# Side-chain substitutions in a nanobody against a FeoC domain protein

The target was a bacterial protein, the transcriptional regulator HTH-type FeoC domain-containing protein.

Target sequence: MDLLQVKHYLRERRIVPLKDVALHFRVDIDTVKPLLELWVNKGKARKHTGAAAGTCKGCCKCDPATLETYEWTG

Starting nanobody sequence: QLQLVESGGGLVQAGGSMRLSCAASGSIINDFIGWHRQAPGKQRELVAAIVRRTLTYDDSVKGRFTISRDNTKNTVYLQMNSLKVEDTAVYYCARYAKYGGETRFYWGQGTQVTVSS

This is the structural model for those sequences.
């Protein structure tokens, strides 16, 4: 898994939860999140938290990572 | 203050080897930490990084560069072998870490690597 693979997946999905990116690449969230943040820092992606990421409905434990969503903007 | 100090850069002939070091303040064991480079007129790009037990490399350096970490010295190394002129760049150490309530990338000052033919 490398930075370009993350770019291609994010471009394909256009908007995708952090959890789904980690699941797709079969890595821990902590392993993939820095790569997503690099694309955000380059101005090619945007991070959403809370309402934009979809909120937990109906009594589930919401992990902060499951509330973070990345959108390809560039 | 969160600090990263690079060392080991310089001039080397093509085909040669060089080892870069990055001394970090505080523990790096759980951080995403690694090396980026910026060639003249180009954007800064990731070269290699380590987080926990996962390593990532740019395709252009796979098999030639090796990243490693010494958690007792809070130091990350980049061993560069079979250097090419195209590897010429300023190499930056960077870590993704929480400091002052904010989680973001923190950057060193950079060290010049010049590969002559």

All structures and binding outcomes described here were computed rather than measured.

## CDR1 and its neighboring loops

The first design made the substitution F32L in the nanobody's CDR1 (numbering is sequential along each chain). The starting nanobody could not be placed reliably on the target, so the contacts of F32 were unknown. Predicted binding was weaker. The variant had no dependable pose either, leaving no contacts to explain the result.

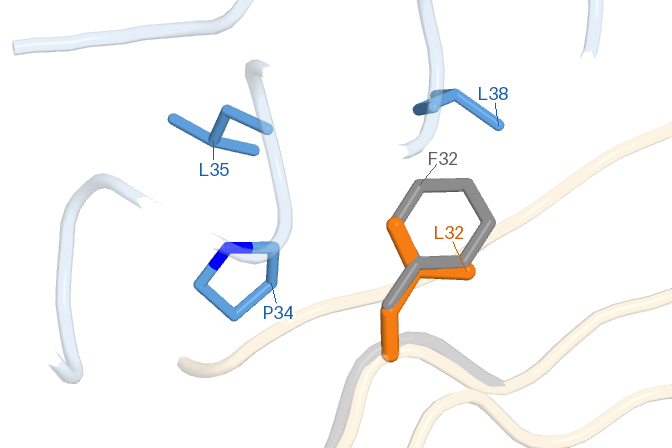
F32L near target P34, L35 and L38, with the old binder laid onto the new pose, the old side chain gray, the new one orange and target residues blue. In every panel, a dashed line is a polar contact in that particular model; the discussion ignores those that don't recur across predictions.

The next design combined Y57H in CDR2 with F105L in CDR3, again at positions with no assignable contacts. Predicted affinity decreased, and the starting nanobody remained the parent sequence. The pose was still uncertain, and the loss could not be attributed to either substitution alone.

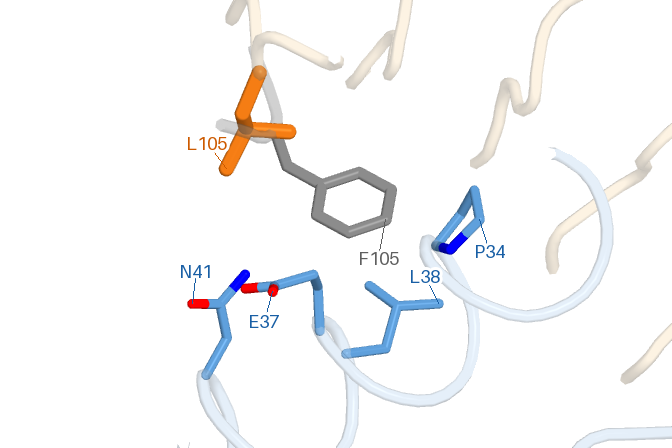
F105L beside target P34, E37, L38 and N41.

## CDR2 and the target's aspartates

R52K exchanged one positive side chain for another in CDR2, where the arginine's partners were unknown. Predicted affinity increased, and this design became the parent sequence. The nanobody now had a credible pose, with K52 forming salt bridges to target D28, in a loop, and D30, in a helix. Since both side chains are positive, the gain probably reflected geometry: lysine's compact ammonium group may fit between the two carboxylates better than arginine's broad guanidinium.

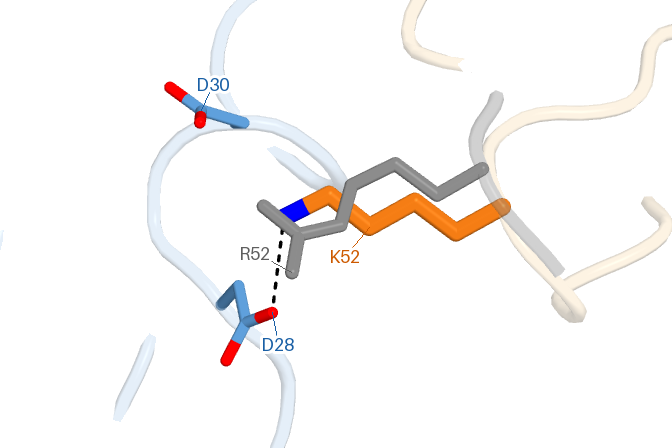
R52K with target D28 and D30.

K52Y then put a neutral aromatic ring in place of the lysine that bridged target D28 and D30. Predicted binding was much weaker, and the nanobody could no longer be positioned with confidence. Tyrosine cannot form salt bridges, and its bulk may also have suited this acidic site poorly.

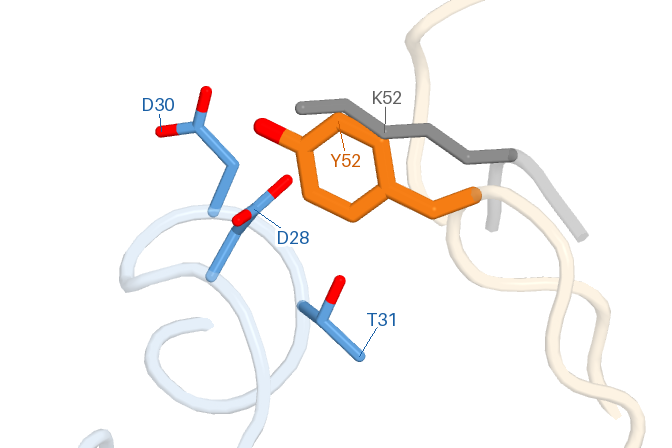
K52Y laid onto the earlier design's pose, near target D28, D30 and T31.

Another design paired T56I in CDR2 with K98R in CDR3. T56 had only grazed target M1, D2 and L3, while K98 had no consistent partner. The pair was computed to be favorable, and both substitutions entered the parent sequence. I56 packed against target D2 and L35, whereas R98 still made no lasting contact. A larger nonpolar side chain reaching the target's leucine is a plausible explanation, although neither substitution was tested alone.

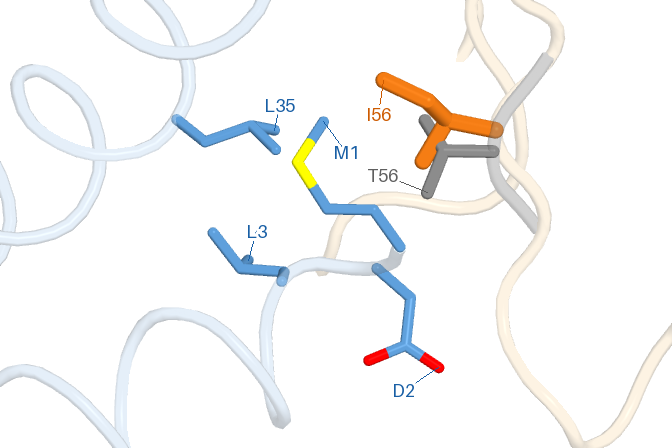
T56I among target M1, D2, L3 and L35.

## CDR3 and CDR2 along the target's helical surface

In CDR3, F105 lay against target P34, E37 and L38, all helical residues, and F105K replaced its ring with a flexible, charged chain. Predicted affinity was far lower, and no reliable pose emerged. Although lysine might have paired with target E37, that possibility apparently did not make up for losing a broad nonpolar face against the proline and leucine.

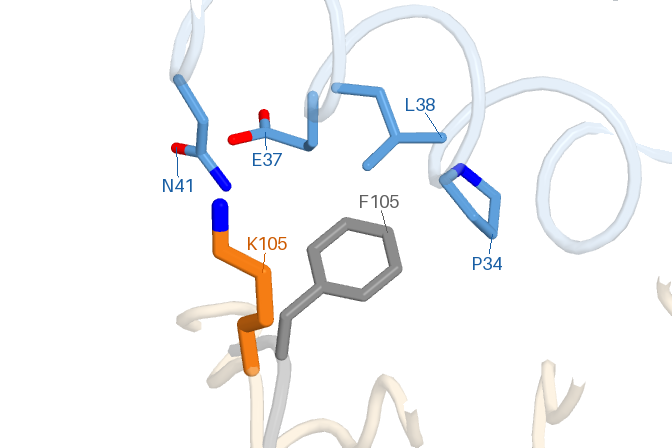
F105K laid onto the earlier design's pose, beside target P34, E37, L38 and N41.

V51N and I56A together altered two CDR2 contacts: V51 had rested on target T31, and I56 on target D2 and L35. The combination was expected to hurt binding greatly, and it left the pose unresolved. Asparagine adds polarity and alanine shortens the side chain, so either or both may have removed useful nonpolar packing.

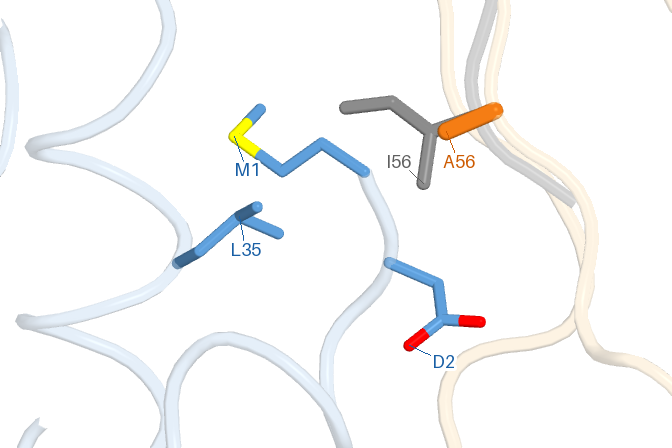
I56A laid onto the earlier design's pose, near target M1, D2 and L35.

T103E and F105W came together in CDR3, where T103 had no regular target contact and F105 covered target P34, E37 and L38. Predicted affinity was essentially unchanged, so the parent sequence was kept. E103 formed a salt bridge with target K33, while W105 retained the phenylalanine's partners and added a hydrogen bond to the backbone of target P34. Elsewhere, nanobody W107 gained contact with target L38, but nanobody I56 lost its contact with target L35. The gains and losses may have cancelled, and exposed polar contacts often add little because they replace interactions with water.

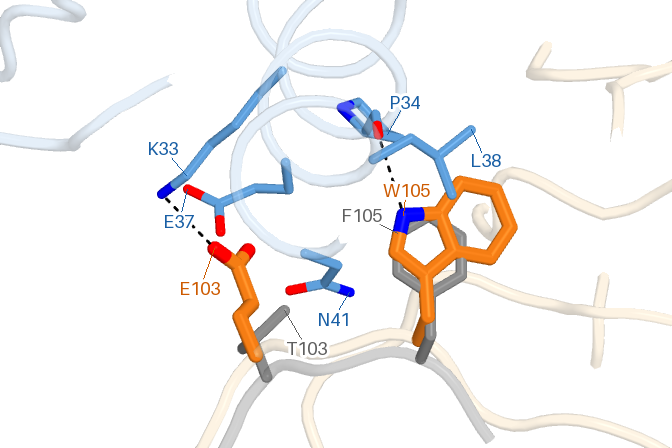
F105W and T103E with target K33, P34, E37, L38 and N41.

F105S put a small hydroxyl-bearing side chain where the ring had met target P34, E37 and L38. This was computed to be strongly unfavorable, and no trustworthy placement remained. Serine was probably too short and too polar to cover that patch.

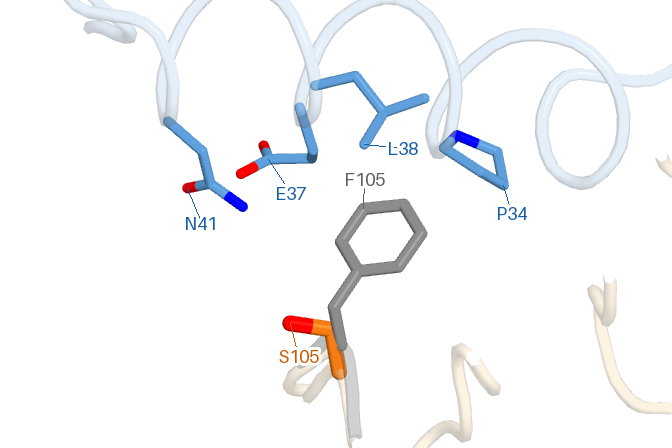
F105S laid onto the earlier design's pose, facing target P34, E37, L38 and N41.

Back in CDR2, K52H replaced the lysine that paired with target D28 and D30. Predicted affinity decreased sharply. H52 merely brushed target D30 and T31, and the salt bridges were gone. Histidine is shorter than lysine and mostly uncharged at neutral pH. Together with the arginine and tyrosine results, this suggested that the site favored a positive charge on a side chain of the appropriate shape.

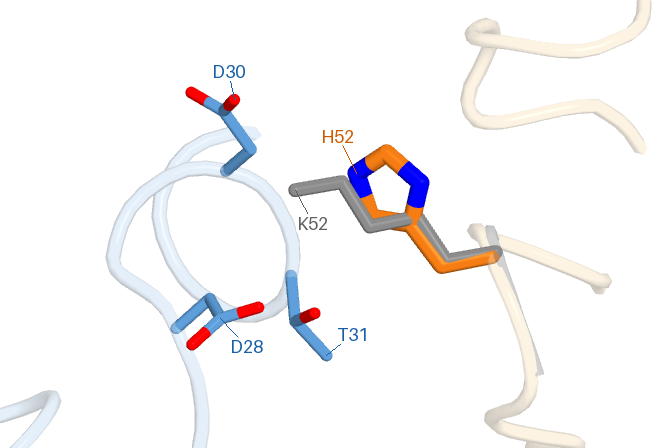
K52H near target D28, D30 and T31.

## The rings around target P34

F32L was now made in the current parent sequence, where F32 packed against target P34 and L35. Predicted binding was far weaker, and the pose became uncertain. Leucine is hydrophobic but had fared worse than phenylalanine in both backgrounds, which suggested that the ring's size or flatness mattered.

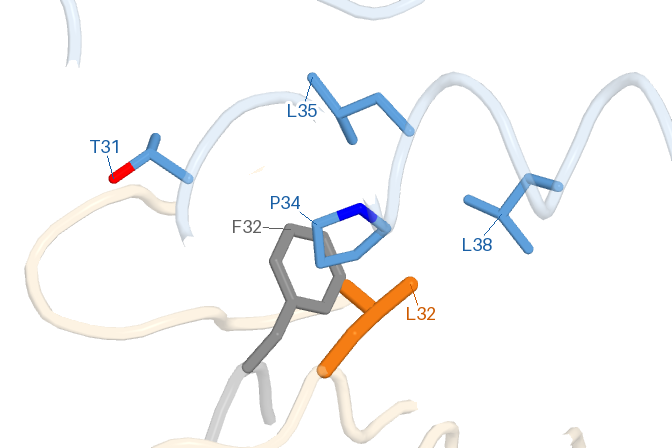
F32L with target T31, P34, L35 and L38.

F32Y added a hydroxyl to the same ring that lay on target P34 and L35. Predicted binding was stronger, and the substitution was carried forward. Y32 kept the contact with target P34 but not with L35, while nanobody K52 gained packing against target D28. Aromatic faces pair well with proline rings, which may explain why both aromatic residues outperformed leucine. Tyrosine's advantage was less clear: no hydrogen bond from it to the target appeared, though a small shift may have seated CDR2 better.

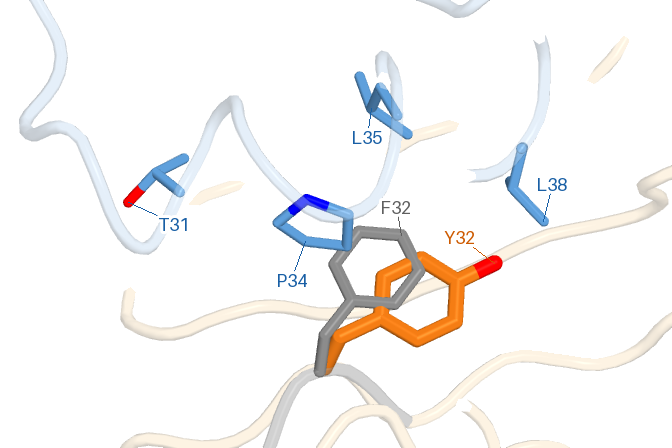
F32Y with target T31, P34, L35 and L38.

Y96I exchanged a CDR3 ring, which touched target P34 and E37, for a branched aliphatic side chain. Predicted affinity was much lower. I96 contacted target P34 and L38, nanobody Y32 reached target L38, and nanobody F105 traded target P34 for N41. Nanobody K52 also lost its packing against target D28, and framework residue K62 lost a salt bridge to target D2. Changes this widespread suggested that the tyrosine helped set the orientation of the whole nanobody.

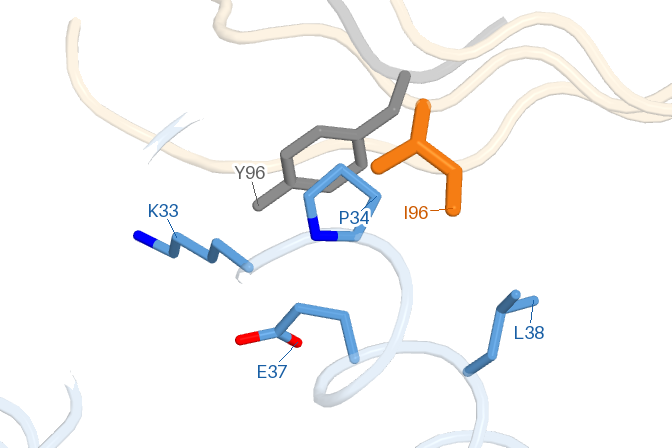
Y96I beside target K33, P34, E37 and L38.

## The edge of CDR2 and the CDR3 contact patch

L55I changed the branching of a CDR2 residue that had only skimmed target M1. Predicted binding stayed about the same, and the parent sequence was retained. I55 made no persistent target contact, consistent with a peripheral position where either isomer would serve.

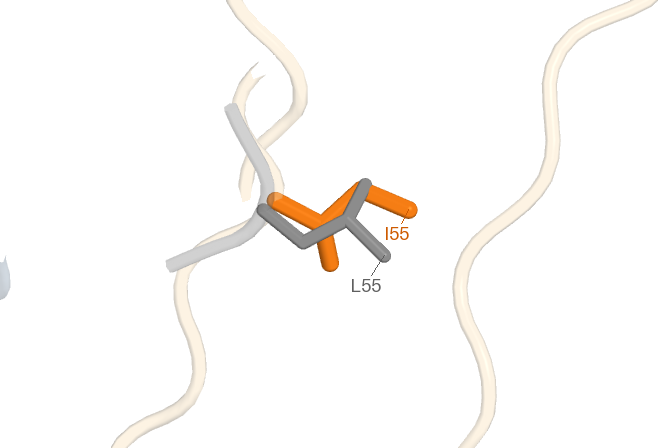
L55I, with no target residue close enough to be drawn.

F105L, this time alone, replaced the ring over target P34, E37 and L38 with a smaller hydrophobic group. It was computed to be highly unfavorable. L105 touched target L38 and N41 but no longer P34 or E37. Nanobody K52 shifted its packing from target D28 to D30, and the salt bridge between nanobody K62 and target D2 disappeared. Of the replacements tried at position 105, only tryptophan, accompanied by T103E, had matched phenylalanine, so this site seemed to need an aromatic surface.

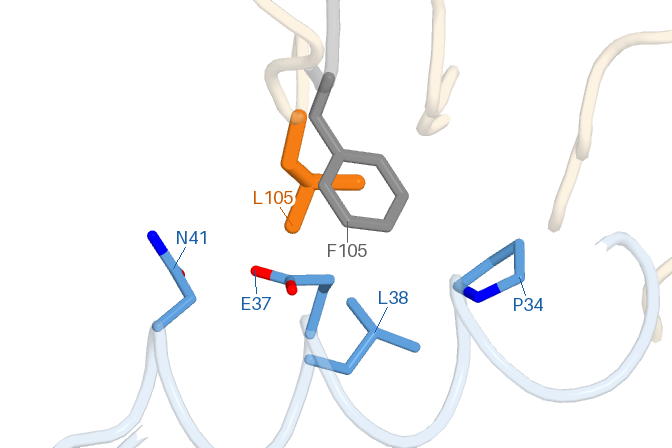
F105L beside target P34, E37, L38 and N41.

T54Y in CDR2 was then combined with F105L. T54 had sat against target T31, and F105 against target P34, E37 and L38. Predicted binding was much weaker than for the parent sequence, with no convincing pose. Because F105L alone had already caused a large loss, the effect of Y54 remained unknown, except that it provided no rescue.

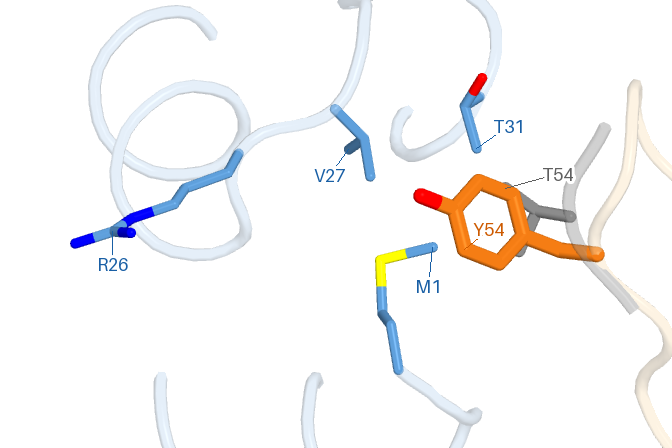
T54Y near target M1, R26, V27 and T31.

## The whole interface

The best design carried F32Y, R52K, T56I and K98R. Its predicted affinity was far higher than that of the starting nanobody, although the interface was modelled with only moderate confidence.

Final nanobody sequence: QLQLVESGGGLVQAGGSMRLSCAASGSIINDYIGWHRQAPGKQRELVAAIVKRTLIYDDSVKGRFTISRDNTKNTVYLQMNSLKVEDTAVYYCARYARYGGETRFYWGQGTQVTVSS

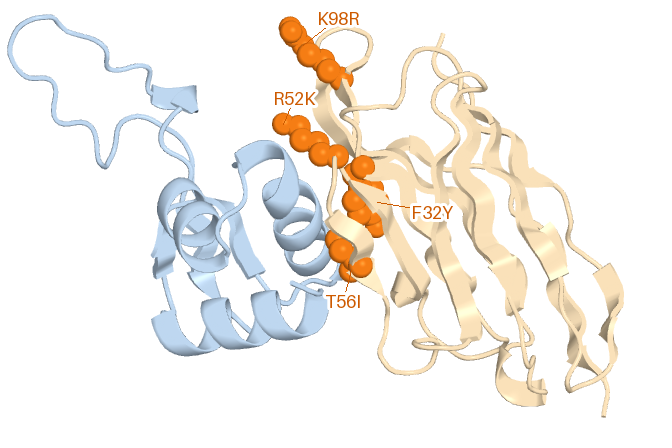
The whole final complex, with the target pale blue, the nanobody pale orange and the side chains that differ from the start as orange spheres.

The framework also met the target in this model, though none of its positions was varied. Nanobody H36 lay against target L38 and nanobody L46 against target L3, while nanobody R44 made a backbone hydrogen bond to target K42. Target D2 formed a salt bridge with nanobody K62 but also sat near the like charge of nanobody D59.

Overall, the predictions favored aromatic side chains gathered around target P34: tyrosine at nanobody positions 32 and 96, and phenylalanine at 105, which also covered target E37 and L38. They favored lysine at nanobody position 52, facing target D28 and D30, over arginine and especially over histidine or tyrosine. With less certainty, because the substitutions came in pairs, they supported nonpolar packing by nanobody V51 on target T31 and by nanobody I56 on target L35. The changes they argued against most clearly were removing the positive charge at position 52 and replacing the rings at 32, 96 or 105 with nonaromatic side chains, even hydrophobic ones.